# Mutating an antibody against a T9SS type A sorting domain-containing protein

The target is a T9SS type A sorting domain-containing protein from Flavobacteriia.

Target sequence: MSIKSISTSNNLTITTVNNKNYLIEIRTFLGTTVFKDTVKPNNNTIQIKGLNPGKYIIHISNDANAIKQQIHIKK

Starting heavy (HC) and light (LC) variable domains, each numbered sequentially: VH: EVKLLESGGGLVKPGGSLKLSCTASGIKFSFDPLSWVRQIPEKRLEWVASIEDDGSASYPDSVAGRFTISRDNVRNILYLQMSSLRSEDTALYYCARPYVMPYWGQGTLVTVSS VL: DIVMTQAAFSNPVTLGTSASISCRSTKSIDPDDPGNDLYWYLQKPGQSPQLLIYQISKRLSGVPNRFSSSGSGTDFTLRISRVEAEDVGVYYCAQAEGLRTTFGGGTKLEIK

All structures and binding effects here come from computational prediction, not from experiments.

## CDR-L1 and CDR-H1

Round 1 makes LC D33G in the template, the best design so far. LC Asp33 forms a backbone hydrogen bond with target Lys55. The result is a large predicted loss, with no reliable binding pose. Glycine could make the same bond, so added flexibility in the loop may be the cause.

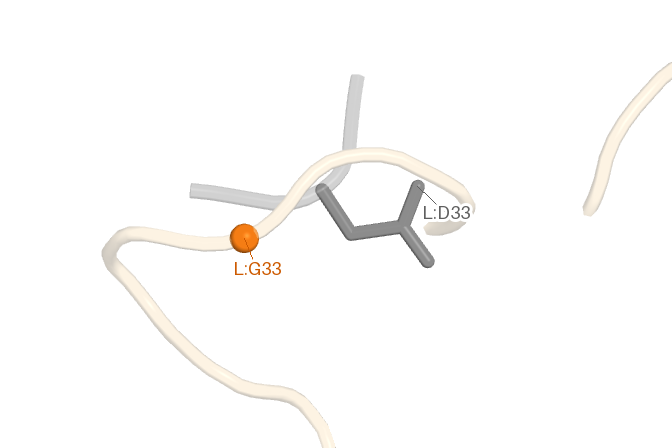
LC D33G, with the old side chain gray and the new residue orange; target residues, blue in these close-ups, are too distant to appear. Here and below, any dashes link polar atoms that lie close in one sampled model; the text follows the consensus of the predictions, so the two can differ.

Round 2 tries HC F29V, at a residue that only grazes target Arg27. This is predicted to be harmful, and the complex becomes uncertain. So faint a contact explains little, but the ring may support CDR-H1 from within.

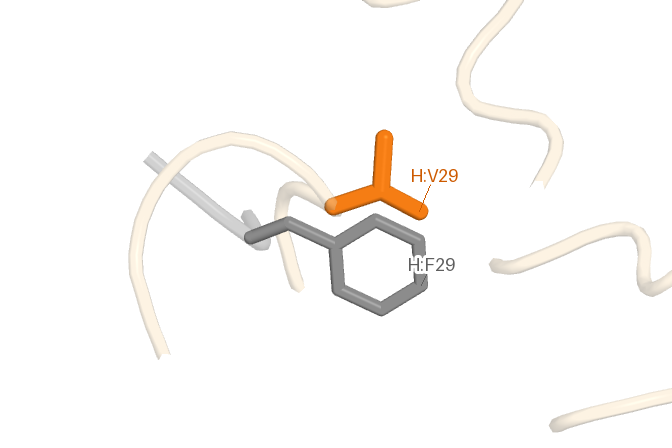
HC F29V, with no target residue near enough to draw.

Round 3 pairs HC D32Y with LC D37G. The aspartates form salt bridges with target Arg27 and Lys55, respectively. A predicted loss follows, without a dependable pose. Removing two acids that face basic residues is a plausible cause, though their shares cannot be separated.

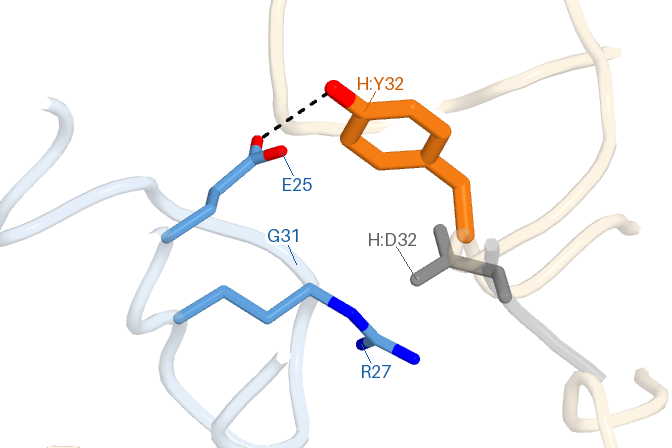
HC D32Y with target Glu25, Arg27 and Gly31.

## CDR-H3 and CDR-L1 around target Phe29 and Leu30

Round 4 introduces HC Y103R, replacing a tyrosine that hydrogen-bonds to the backbone of target Leu30. The mutation is predicted to be very harmful. No clear pose emerges, perhaps because this template depends on that bond.

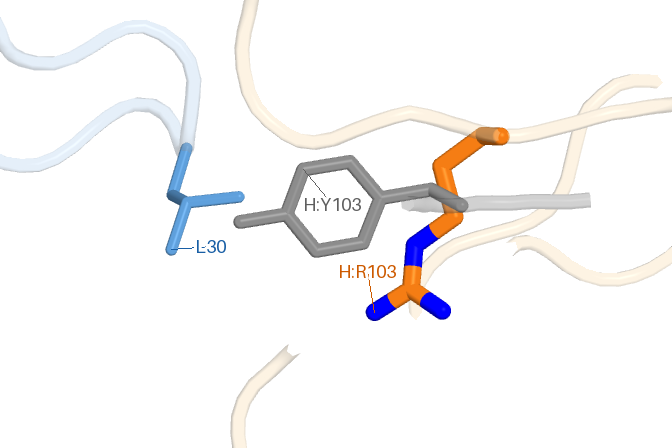
HC Y103R beside target Leu30.

Round 5 combines LC D33E and LC P34L. LC Asp33 has its backbone bond to target Lys55, and LC Pro34 rests against target Gln70, Ile71 and His72. Together they give a predicted loss. With two changes and no trustworthy pose, neither can be singled out.

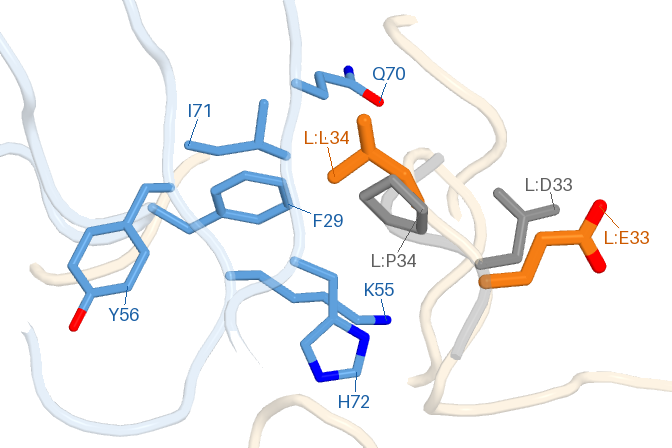
LC D33E and P34L, overlaid on the template's pose, with target Phe29, Lys55 and Gln70 to His72.

Round 6 tests HC V100R, where valine nestles against target Phe29 and Leu30. It is predicted to be harmful, and the model cannot place the antibody with confidence. A long, charged side chain probably suits this hydrophobic patch poorly.

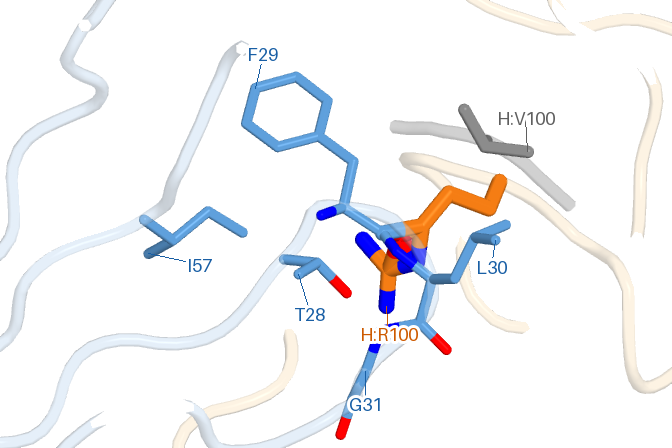
HC V100R with target Thr28 to Gly31 and Ile57.

Round 7 makes HC P98A, at a proline with no consistent target contact. This brings a predicted gain, and the variant becomes the template. HC Ala98 lies against target Leu30, while HC Tyr99 and Val100 gain backbone-to-backbone hydrogen bonds with target Phe29. Hydrogen bonds from HC Ser30 to target Arg27 and from HC Arg97 to the target Phe29 backbone disappear, and the two arginines now sit close together. Removing proline's constraint likely lets CDR-H3 settle along the target loop, outweighing these costs.

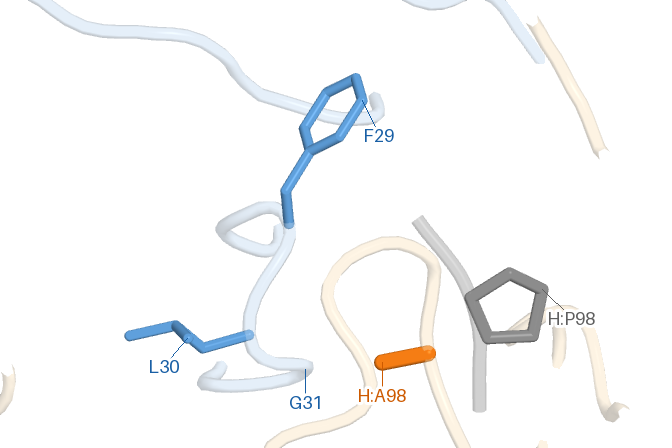
HC P98A, with the old binder overlaid on the new pose, beside target Phe29, Leu30 and Gly31.

Round 8 tries HC P102G, at a proline that leans on target Leu30. The change is predicted to be harmless but no improvement, so the template stays. Glycine hardly reaches that leucine, and LC Gly35 loses a backbone bond to target Gln70. Both contacts appear dispensable.

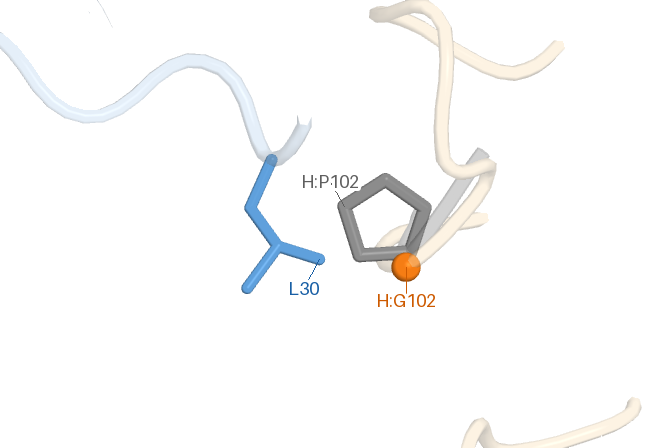
HC P102G beside target Leu30.

## The strand bearing target Lys68 and Gln70

Round 9 reverses a charge with HC E52R. The glutamate forms a salt bridge with target Lys68. The predicted loss is large, and no convincing pose remains. Arginine presumably turns attraction to the lysine into repulsion.

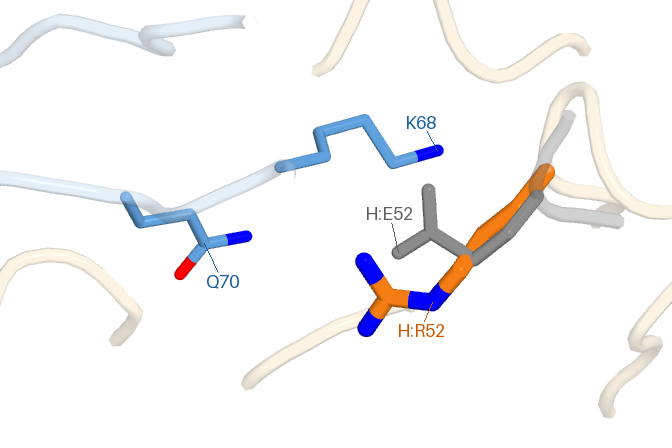
HC E52R with target Lys68 and Gln70.

Round 10 removes a hydroxyl through HC Y99F. The tyrosine contacts target Phe29, Ile57 and Gln70 and bonds backbone to backbone with the first of these. This is predicted to be harmful. Phenylalanine keeps the packing, but HC residues 99 and 100 lose their backbone bonds to target Phe29, and HC Ala98 leaves target Leu30. Two earlier polar contacts return, apparently without compensating. The hydroxyl, which bonds to target Gln70 in the starting design, may help position the loop.

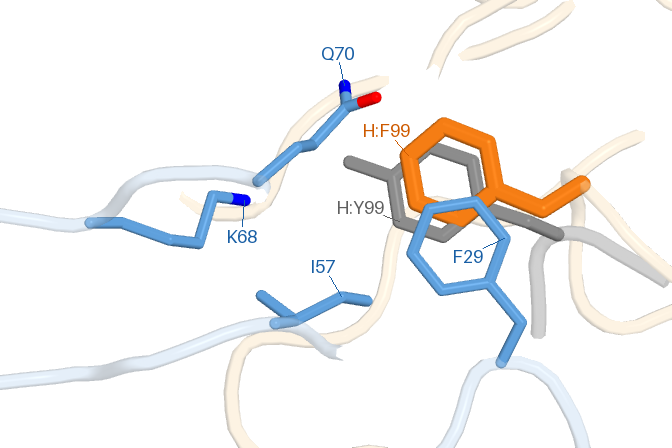
HC Y99F with target Phe29, Ile57, Lys68 and Gln70.

Round 11 takes LC P34L alone. In this template the proline touches target Gln70 and Ile71. The mutation is predicted to be helpful and is carried forward. Leucine also reaches target Lys55 and His72, and this broader packing seems to outweigh a few lost contacts, including the salt bridge from LC Asp32 to target Lys74. The loss in round 5 may therefore reflect LC D33E, although the template also differed.

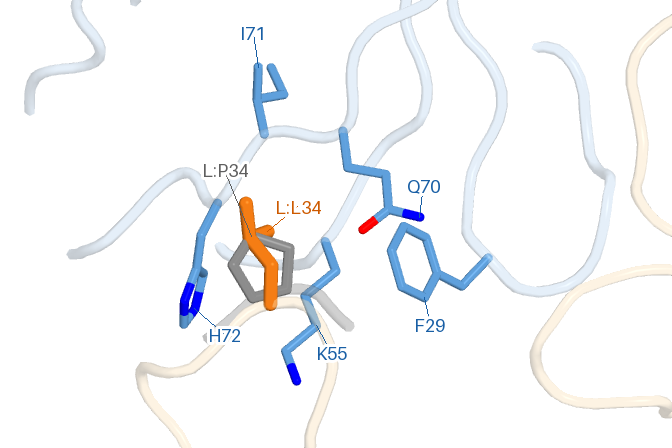
LC P34L with target Phe29, Lys55 and Gln70 to His72.

## The light chain facing target Lys55, His72 and Lys74

Round 12 makes LC D37K, at an aspartate that now only brushes target Lys55. A large predicted loss results, with no reliable pose. Charge acts at a distance, so the new lysine may repel the target's even without close contact.

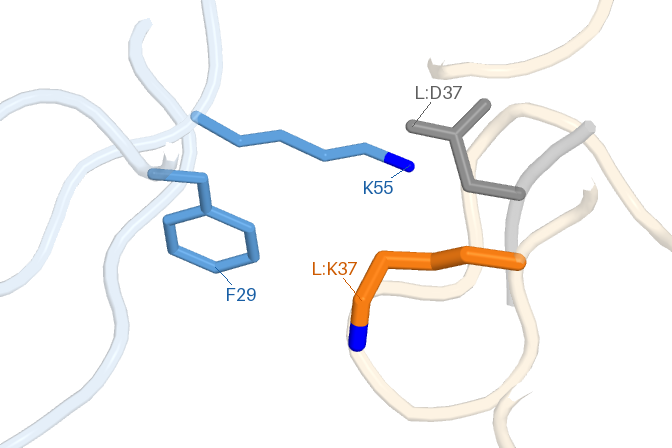
LC D37K with target Phe29 and Lys55.

Round 13 joins HC P102I to LC D32H. The proline touches target Leu30, while the aspartate lies against target His72 and Lys74 and makes a backbone bond to the histidine. The pair is predicted to be harmful. Isoleucine keeps the leucine contact and HC Tyr99 gains packing against target Gln70, but LC His32 retains only a glancing contact with target His72. That makes LC D32H the likelier cause, though it is not tested alone.

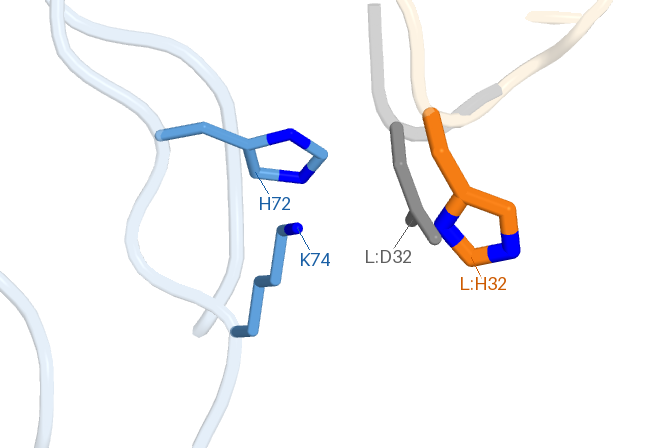
LC D32H with target His72 and Lys74.

## CDR-H3 and its neighboring loops

Round 14 tests HC Y99L. Here the tyrosine packs against target Phe29 and Ile57, and hydrogen-bonds to target Gln70 and the target Phe29 backbone. The outcome is a predicted loss. Of these contacts, leucine keeps only the packing against target Phe29. Taken with round 10, this suggests that the site needs tyrosine's reach and hydroxyl, beyond simple hydrophobicity.

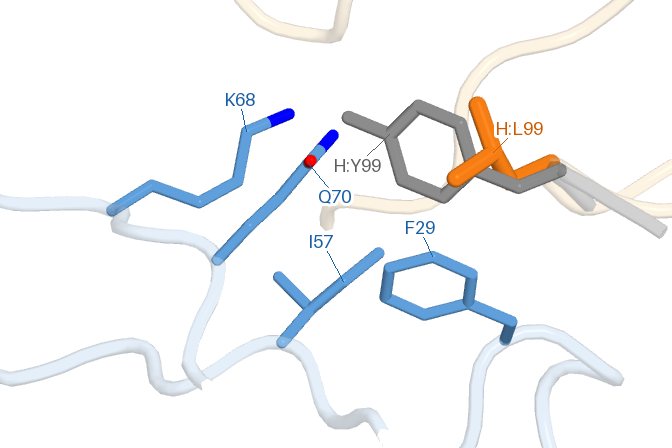
HC Y99L with target Phe29, Ile57, Lys68 and Gln70.

Round 15 combines HC Y103R with LC N36S. HC Tyr103 no longer has a stable target contact, and LC Asn36 makes a backbone bond to target Lys55. The pair yields a predicted gain and enters the template. Serine keeps the bond, arginine finds no regular partner, and HC Phe31 loses a backbone bond to target Lys68. These contacts do not explain the gain, and neither mutation can take the credit. Unlike in round 4, the tyrosine has no bond to lose, which may be why arginine is tolerated.

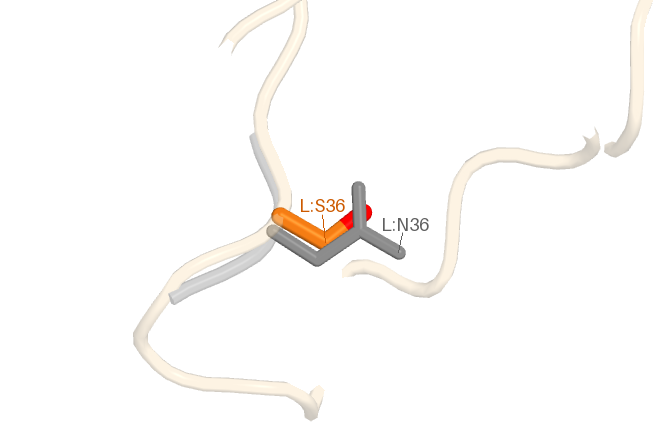
LC N36S, with no target residue near enough to draw.

Round 16 pairs HC D32N with HC V100T. The aspartate forms a salt bridge with target Arg27, and the valine contacts target Phe29 and Leu30, with a backbone bond to the former. The combination is predicted to be very harmful. Threonine keeps valine's contacts and adds a hydrogen bond to the target Phe29 backbone, while asparagine merely skims target Arg27 and Gly31. The missing salt bridge is the main suspect, consistent with round 3, but a polar threonine on the hydrophobic patch could also contribute.

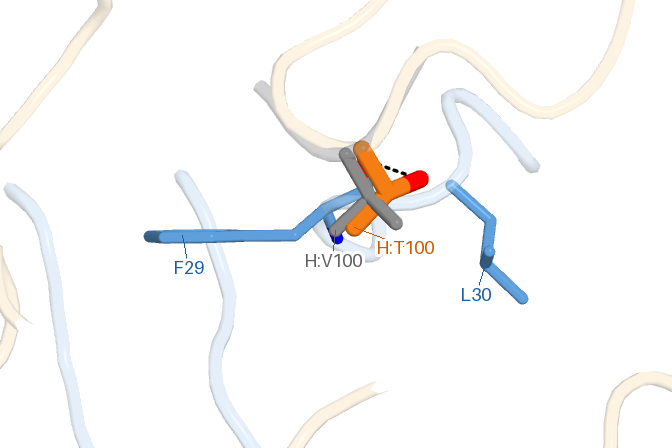
HC V100T with target Phe29 and Leu30.

## The whole interface

The best design is the round 15 template, carrying HC P98A and Y103R with LC P34L and N36S. It shows a large predicted gain over the start, and its interface is modelled with moderate confidence.

Final sequences: VH: EVKLLESGGGLVKPGGSLKLSCTASGIKFSFDPLSWVRQIPEKRLEWVASIEDDGSASYPDSVAGRFTISRDNVRNILYLQMSSLRSEDTALYYCARAYVMPRWGQGTLVTVSS VL: DIVMTQAAFSNPVTLGTSASISCRSTKSIDPDDLGSDLYWYLQKPGQSPQLLIYQISKRLSGVPNRFSSSGSGTDFTLRISRVEAEDVGVYYCAQAEGLRTTFGGGTKLEIK

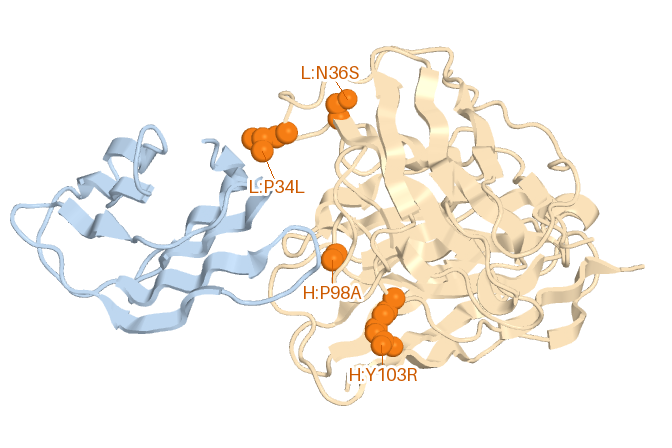
The final complex, with the target pale blue, the antibody pale orange and the mutated side chains as orange spheres.

At target Phe29 and Leu30, the predictions favor compact, nonpolar side chains in a CDR-H3 that can bond backbone to backbone: alanine at HC 98 and valine at HC 100. HC 99 does best as tyrosine, reaching target Ile57 and Gln70, while HC 102 tolerates glycine. LC 34 benefits from a leucine spanning target Lys55 and Gln70 to His72. HC Phe31, never varied, covers target Glu25, Arg27, Ile57, His59 and Lys68.

Around this core, the predictions favor acids facing the target's basic residues: HC Asp32 at Arg27, HC Glu52 and Asp53 at Lys68, LC Asp37 near Lys55 and probably LC Asp32 at Lys74. They disfavor positive charges at HC 52, HC 100 and LC 37, as well as valine at HC 29 and glycine at LC 33, where loop shape may be at stake.